# Substitutions in a minibinder against a bacterial DUF35 domain-containing protein

A phenylalanine on a β-strand of the target, a bacterial DUF35 domain-containing protein, offered its ring to both a helix and a loop of a 74-residue minibinder. All structures and effects described here were computed, and none was confirmed by experiment.

Target sequence: MIPHRLQLDYNLAPGWLQPWVEALEAGSALARTCAACGKVSFVPLRTCTCGCAEGTWTPLPGTATLERRTEGADGSFALVTFDGADTSTVVRLESFPEEMNRGTIAAAKDGLPALVLRPLTQENTP

Starting binder: GKLSYNEMLKKLFDILFYLPKEGKLKISGRLILRLNIALANGKDAIIPIDKDKDYYYKIKFRKGKVELFKVKNN

Predicted complex (target, then binder):
Amino acid sequence: MIPHRLQLDYNLAPGWLQPWVEALEAGSALARTCAACGKVSFVPLRTCTCGCAEGTWTPLPGTATLERRTEGADGSFALVTFDGADTSTVVRLESFPEEMNRGTIAAAKDGLPALVLRPLTQENTP
Amino acid sequence: GKLSYNEMLKKLFDILFYLPKEGKLKISGRLILRLNIALANGKDAIIPIDKDKDYYYKIKFRKGKVELFKVKNN
């Protein structure tokens, strides 16, 4: 019998996703652009919804718009669309004010890969 | 019917919203990363219940389906 705990954290095998995981660790958004139809996916899809498995890595600005967010005791997360992406994804929210609907991708402080968004600050300049 | 990618993503969001809090579940950025990878690759994902040695959750992402199970440990 394989112990249950051994299966919980060890199935994250990046493989072809290695560039994406490295970008997450650096606090940047890296997307996949389909070679056939040009659809930009974040999170990256190995096979585009059109069926093509060929593509390139495309850096995104890292900003995103919240489509839906949770409010509750079990933490904050949201369905978001990153600027430049044609798909949505679910992210963890860190320190979001209740009415904030824009954020930026951020690296986790512990150095491990994580999918987190922080609020877009007013003091940032382009 | 077979769900599109965006429909599967919305179902994942709804499941996370309604998950029981019995095991003091915390929806961390690492858990969300693992769930997104599992969804993108059509694989299973396990959600541990903190300090619960009897049960865990399993989500299966298969060919346009998203299914949630509460599974008893052996």
């Amino acid at each position: 019998m394989i112990p249950h705990r051994l299966q919980l954290d060890y199935n994250l095998a990046p493989g072809w996703l290695q560039p994406w995981v490295e970008a997450l660790e650096a606090g940047s958004a890296l997307a996949r652009t389909c070679a056939a139809c040009g659809k930009v996916s974040f999170v990256p899809l190995r096979t585009c919804t059109c069926g093509c498995a060929e593509g390139t890595w495309t850096p995104l600005p890292g900003t995103a718009t919240l489509e839906r967010r949770t409010e509750g005791a079990d933490g904050s997360f949201a369905l978001v669309t990153f600027d430049g992406a044609d798909t949505s994804t679910v992210v963890r929210l860190e320190s979001f004010p209740e009415e904030m609907n824009r954020g930026t991708i951020a690296a986790a402080k512990d150095g491990l890969p994580a999918l987190v968004l922080r609020p877009l600050t007013q003091e940032n300049t382009p | 019917g077979k769900l599109s990618y965006n429909e599967m993503l919305k179902k994942l969001f709804d499941i996370l919203f309604y998950l029981p809090k019995e095991g003091k579940l915390k929806i961390s950025g690492r858990l969300i990363l693992r769930l997104n990878i599992a969804l993108a690759n059509g694989k299973d994902a396990i959600i541990p219940i903190d300090k619960d040695k009897d049960y865990y959750y399993k989500i299966k992402f298969r060919k346009g389906k998203v299914e949630l199970f509460k599974v008893k440990n052996n």

The binder's first helix lay across the target strands bearing this residue, Phe77, along with Leu79, Val90 and the more polar Arg68 and Thr70. Its second helix reached target Trp20, Val43 and Leu115. Each candidate was made from the running best, initially the starting binder, and compared with it.

## 1. Candidate P20Q

Binder Pro20, in the first helix, had no consistent contact with the target. Glutamine was predicted to improve binding, and P20Q was carried forward. Gln20 lay against target Phe77, while binder Asn6 gained a hydrogen bond to the backbone of target Ser88. The longer side chain probably extended the interface, and removing proline may also have let the helix settle differently.

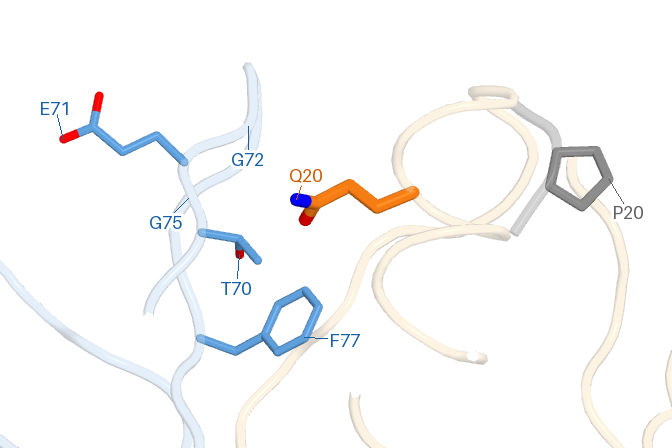
P20Q near target Thr70, Gly75 and Phe77 (blue), with the old side chain in gray, the new one in orange and the old binder overlaid on the new pose. Dashes in these pictures mark polar contacts in a single prediction; the text goes by what most predictions agree on, which may be fewer bonds.

## 2. Candidate R30L

In the second helix, binder Arg30 rested against target Leu112. Leucine left predicted binding about the same and was not kept. It only grazed target Leu8, Pro113 and Ala114, suggesting that close packing at this position contributed little.

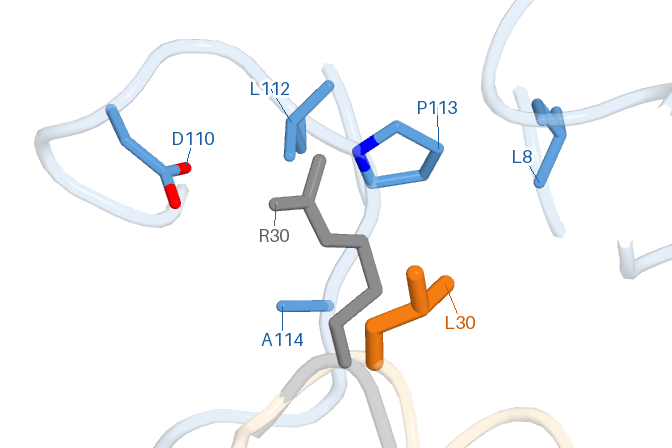
R30L with target Leu8, Leu112, Pro113 and Ala114.

## 3. Candidate N41E

Binder Asn41, in the second helix, made glancing contact with target Leu17. Glutamate was predicted to make little difference, and the running best stood. Glu41 formed a hydrogen bond with target Trp16, but contacts with target His4 disappeared elsewhere. A peripheral hydrogen bond may have offered little advantage over bonding to water.

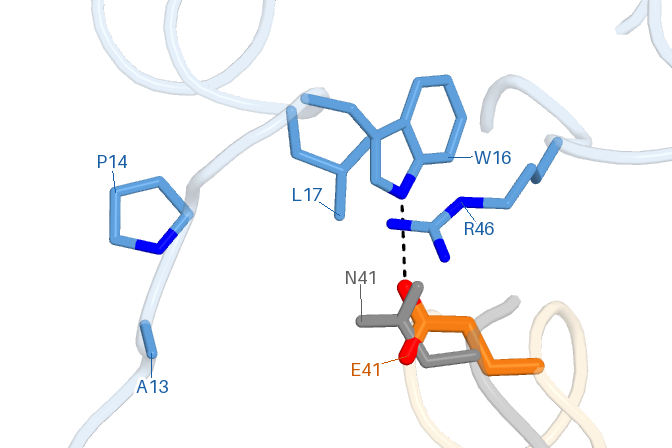
N41E beside target Trp16, Leu17 and Arg46.

## 4. Candidate K51D

K51D reversed the charge of a binder loop residue that had no stable partner on the target. Predicted binding was essentially unchanged, so lysine stayed. Aspartate found no partner either, and the contacts with target His4 again vanished without apparent cost.

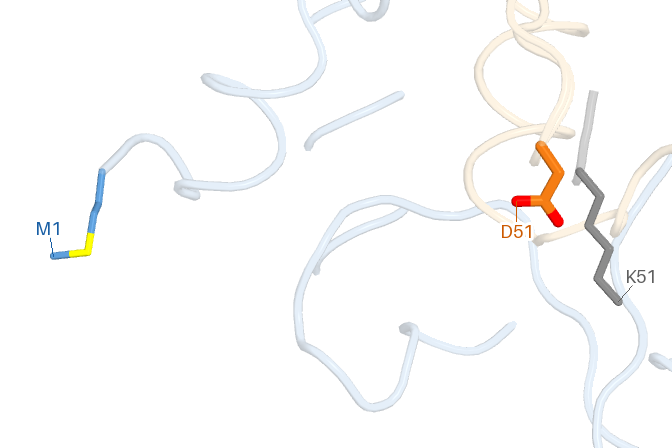
K51D shown with target Met1.

## 5. Candidate F13K with I37T

Binder Phe13, in the first helix, covered target Arg68 to Thr70 and Phe77 to Leu79, while binder Ile37, in the second, met target Leu17 and Trp20. Together, F13K and I37T were predicted to impair binding severely and were discarded.

Lys13 still touched target Arg68 and Phe77 and hydrogen-bonded to Thr70, but no longer reached Ala78 or Leu79. Thr37 lost target Trp20, and the salt bridge between binder Asp14 and target Arg68 broke. Placing a positive charge on a largely nonpolar patch beside an arginine was probably costly, as may have been the smaller, more polar residue at position 37. The two effects could not be separated.

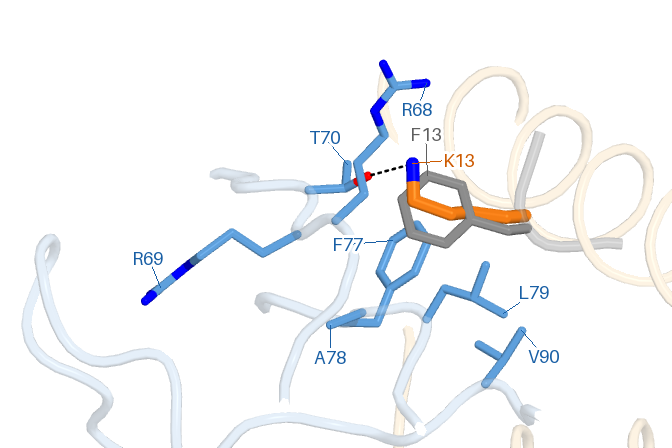
F13K among target Arg68, Thr70, Phe77 and Leu79.

## 6. Candidate L9V

Leu9, in the binder's first helix, sat against target Ser88 and Thr89. Shortening it to valine was predicted to improve binding, and this candidate became the running best. Val9 kept both contacts and added target Leu79. Valine generally favors helices less than leucine does, so the benefit more likely came from a compact side chain fitting closely against the target strands.

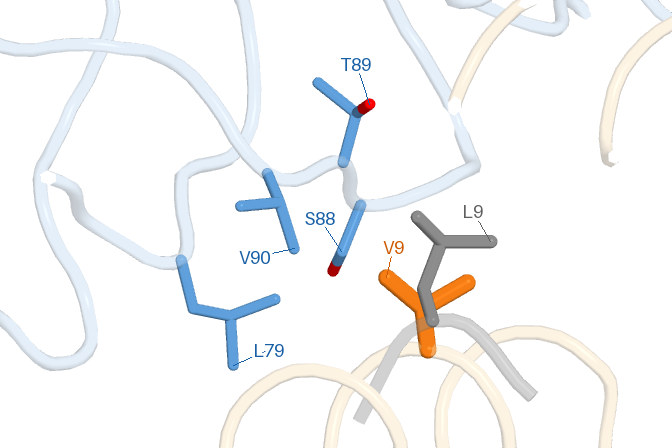
L9V with target Leu79, Ser88, Thr89 and Val90.

## 7. Candidate I46V

Binder Ile46 lay in the first strand, without a lasting target contact. Valine had no appreciable effect on predicted binding and was not adopted. The interface contacts were unchanged, consistent with a small trim outside the binding surface.

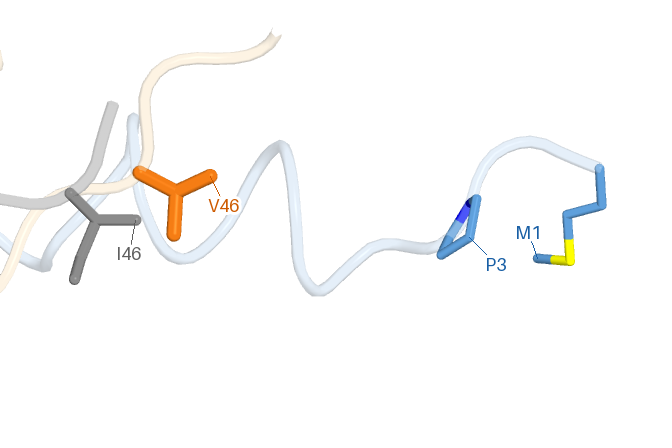
I46V shown with target Met1 and Pro3.

## 8. Candidate R62K

Arg62, in the binder's second strand, was remote from the target. With lysine, binding was predicted to stay much the same, and arginine was retained. Lysine preserved the charge and also made no contact, which probably explained the tolerance.

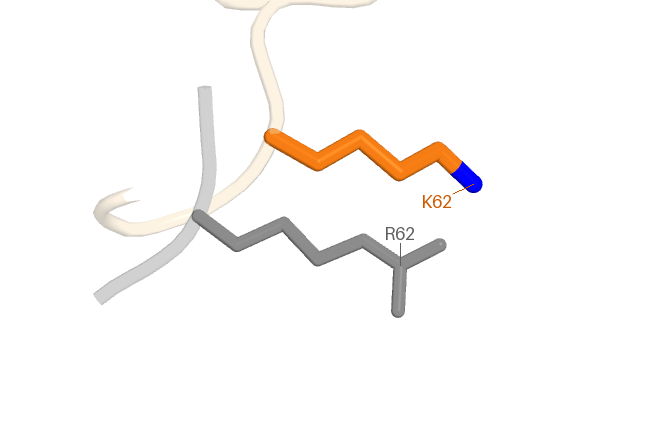
R62K, with no target residue near enough to draw.

## 9. Candidate K53L

Binder Lys53 occupied a loop away from the interface. Exchanging it for leucine was predicted to be neutral, leaving the running best in place. The nonpolar side chain found no target surface to cover.

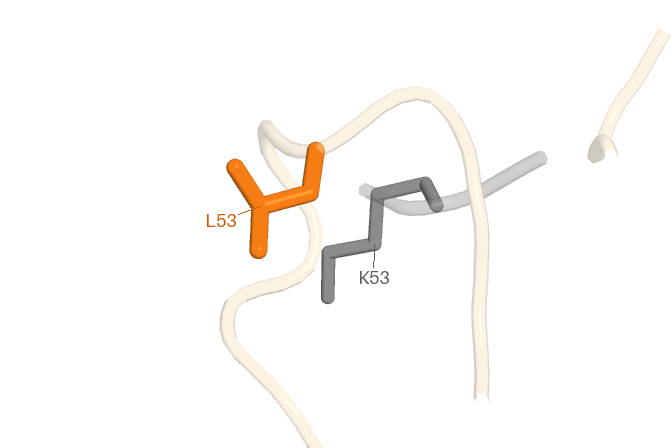
K53L, with no target residue in drawing range.

## 10. Candidate K53F

The same unengaged binder lysine was next replaced by phenylalanine. Predicted binding again held level, and Lys53 remained. The ring made no target contact, suggesting that added hydrophobic area was of no use so far from the site.

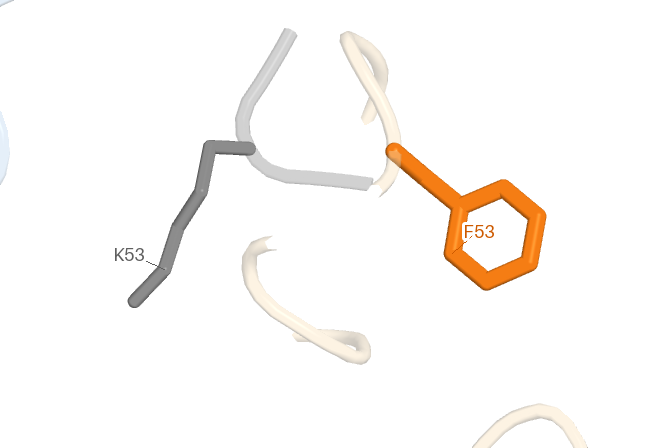
K53F, with the old binder overlaid on the new pose and no target residue close enough to show.

## 11. Candidate N6T with K10W

In the first helix, binder Asn6 hydrogen-bonded to the backbone of target Asp86 and Ser88 and touched Thr87. Binder Lys10 lay on target Leu79, near the like charge of Arg68. N6T and K10W together had little net effect on predicted binding, and neither was kept.

Thr6 lost the asparagine's contacts, whereas Trp10 maintained the packing on target Leu79 without the positive charge. Relief of repulsion may have offset the lost hydrogen bonds, or both changes may have been minor.

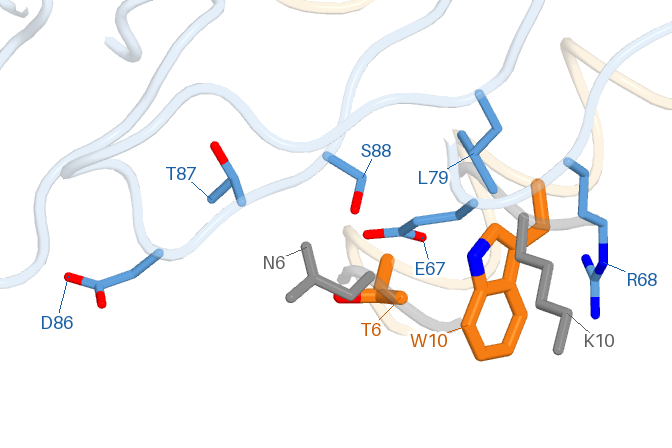
N6T and K10W with target Arg68, Leu79, Asp86 and Ser88.

## 12. Candidate F13Y with D14P

These substitutions altered neighbors in the binder's first helix: Phe13, which covered the patch around target Phe77 and Leu79, and Asp14, which paired with target Arg68. The combination was predicted to impair binding and was set aside.

Tyr13 preserved most of the packing and added hydrogen bonds to target Thr70 and the Arg69 backbone, but Pro14 made no stable contact. Proline removed the salt bridge and lacks the amide hydrogen used in helical bonding, making it the likelier cause, although it was not tested alone.

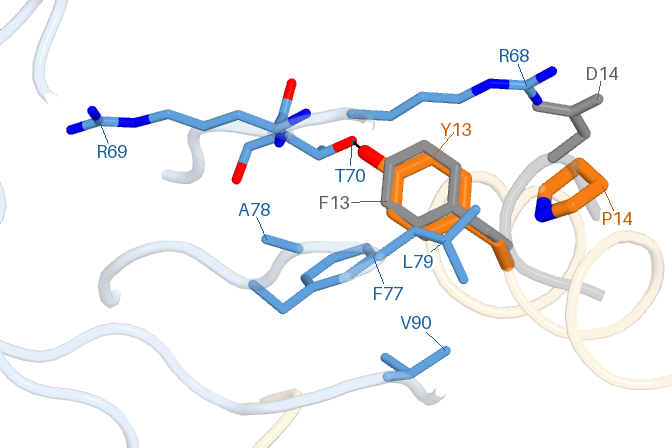
F13Y and D14P with target Arg68, Arg69, Thr70 and Phe77.

## 13. Candidate F13Y with R34I

Here tyrosine replaced binder Phe13 over the same target patch, while isoleucine replaced Arg34, a second-helix residue with no regular target contact. Binding was predicted to be comparable to that of the running best, which was retained.

Tyr13 packed much as phenylalanine had and hydrogen-bonded to the backbone of target Arg69, while Ile34 remained unengaged. Tyrosine thus appeared to be tolerated, strengthening the inference that proline had caused the previous candidate's decline.

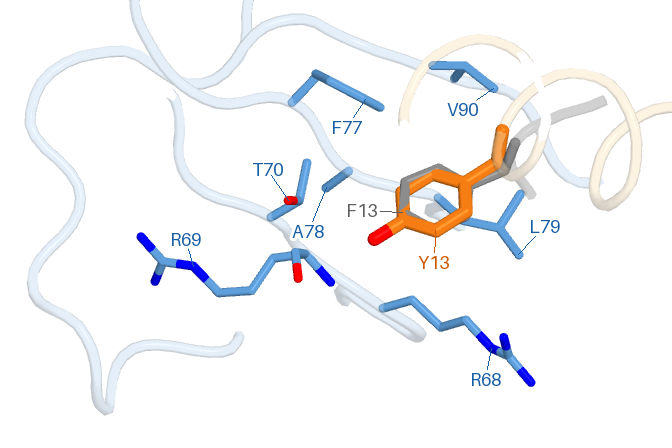
F13Y among target Arg69, Thr70, Phe77 and Leu79.

## 14. Candidate R34L

Binder Arg34, still without a target partner, was changed on its own to leucine. Predicted binding scarcely moved, and the substitution was dropped. Leu34 did reach target Tyr10, but this contact was perhaps too peripheral to matter.

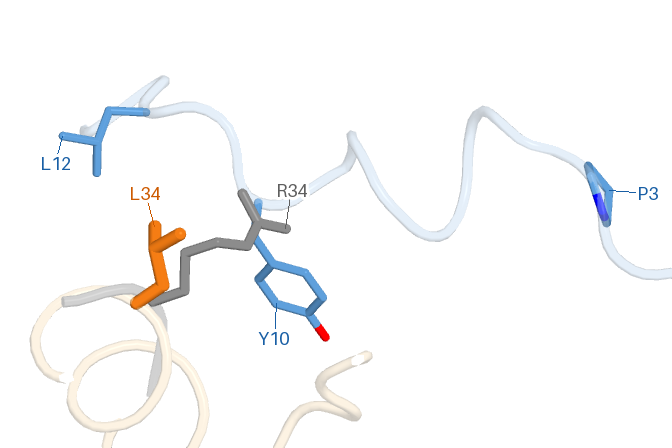
R34L with target Pro3, Tyr10 and Leu12.

## 15. Candidate V9Y

Binder Val9 nestled against target Leu79, Ser88 and Thr89. Tyrosine was predicted to impair binding, so valine stayed. Tyr9 traded target Leu79 for Val43, and nearby binder Tyr5 lost its contact with target Thr87. The bulky ring probably disturbed the seating of the helix, in keeping with the earlier preference for valine over leucine.

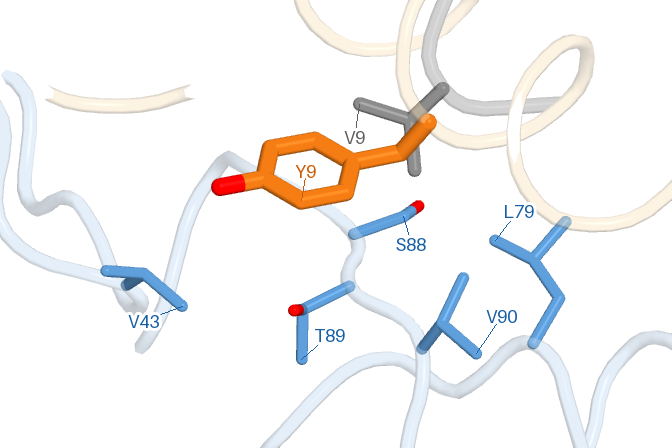
V9Y with target Val43, Leu79, Ser88 and Thr89.

## 16. Candidate R34E

R34E reversed the charge of binder Arg34, which had no persistent target contact. It was predicted neither to improve nor to impair binding and was not retained. Glu34 merely brushed target Leu8 and Leu12. Positive, negative and nonpolar residues had all fared alike here, as expected of a position on the rim.

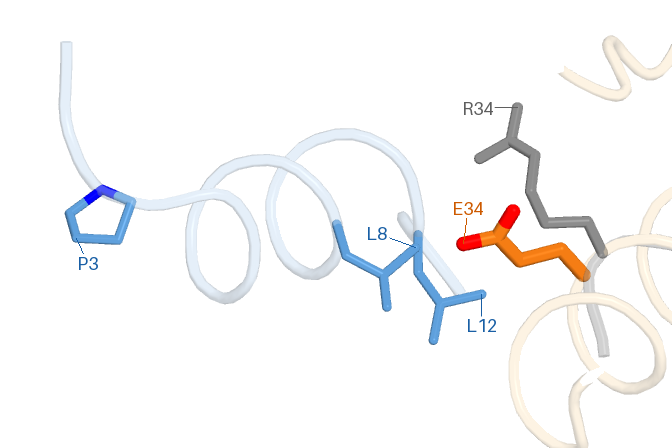
R34E with target Pro3, Leu8 and Leu12.

## 17. Candidate F17E with D50K

Binder Phe17, in the first helix, leaned on target Thr70, while binder Asp50 sat in a loop with no steady partner. F17E and D50K were jointly predicted to improve binding, and both entered the running best.

Glu17 kept the contact with target Thr70 and formed a salt bridge with Arg68, while Lys50 paired with target Asp74. Complementary charges plausibly helped, but this candidate did not show how the benefit was divided.

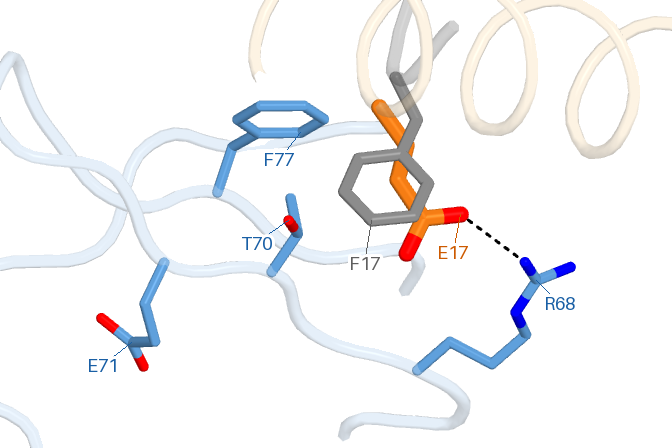
F17E with target Arg68, Thr70, Glu71 and Phe77.

## 18. Candidate F13V

Binder Phe13 still spanned the target strands carrying Arg68 and Phe77. Reducing it to valine left predicted binding about level, and phenylalanine was kept.

Val13 touched target Arg68, Leu79 and Val90 but not Phe77. Binder Gln20 exchanged several contacts for a hydrogen bond to the backbone of target Glu71, and binder Ile27 gained a backbone hydrogen bond with target Asp74. These adjustments may have compensated for the missing ring, which appeared dispensable in this background.

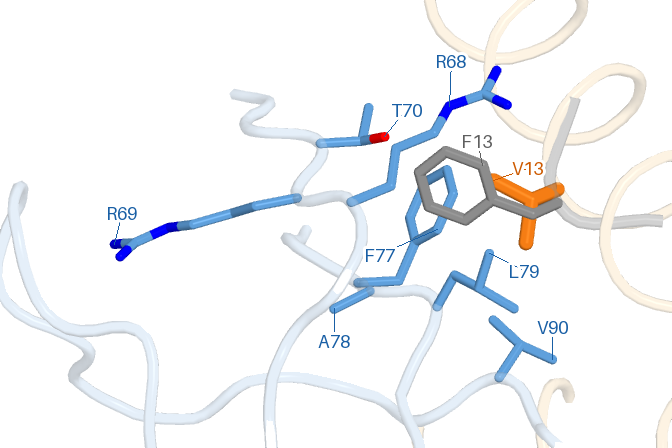
F13V among target Arg68, Phe77, Leu79 and Val90.

## 19. Candidate E17M

Binder Glu17 paired with target Arg68 and lay against Thr70. Methionine was predicted to bind about equally well, so the running best was unchanged. Met17 preserved the packing but lost the salt bridge. That bridge therefore seemed nonessential, and the gain in candidate 17 may have owed more to Lys50 or to replacing the ring at position 17 with a flexible chain.

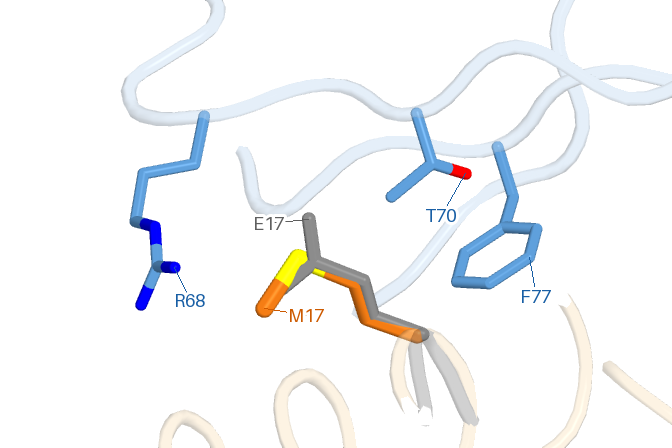
E17M with target Arg68, Thr70 and Phe77.

## The resulting design and the target's preferences

Candidate 17 was the best overall. It carried L9V, F17E, P20Q and D50K, had a confidently modelled interface, and was predicted to bind far better than the starting design.

Final binder: GKLSYNEMVKKLFDILEYLQKEGKLKISGRLILRLNIALANGKDAIIPIKKDKDYYYKIKFRKGKVELFKVKNN

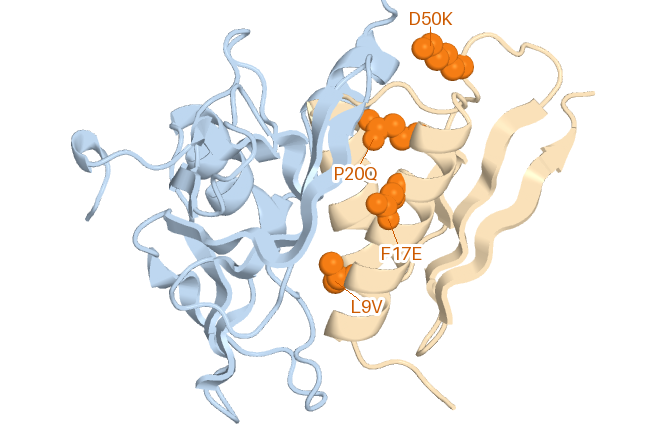
The final complex, with the target in pale blue, the binder in pale orange and the side chains that differ from the start as orange spheres.

The predictions favored a first helix seated closely on the target's strands. This meant compact, nonpolar valine at binder position 9, against target Ser88 and Thr89, and glutamine at position 20, which in the final model touched target Phe77 and hydrogen-bonded to Thr70 and the Gly75 backbone. Binder position 13 accepted the largely hydrophobic phenylalanine, tyrosine or valine. Around this packing, the favored design paired binder Asp14 with target Arg68 and binder Lys50 with target Asp74, while either glutamate or methionine served at position 17.

On the second helix, binder Ile32, Leu33 and Ile37 provided nonpolar cover for target Val90, Leu115 and Trp20, and binder Asn36 hydrogen-bonded to target Thr89 and the Val90 backbone. None of these was varied alone, so their importance was inferred from the structure. Substitutions at binder positions 30, 34, 41, 46, 51, 53 and 62 offered no predicted advantage. The predictions disfavored a bulky ring at position 9 and, on the evidence of paired substitutions, proline at 14 and the combination of lysine at 13 with threonine at 37.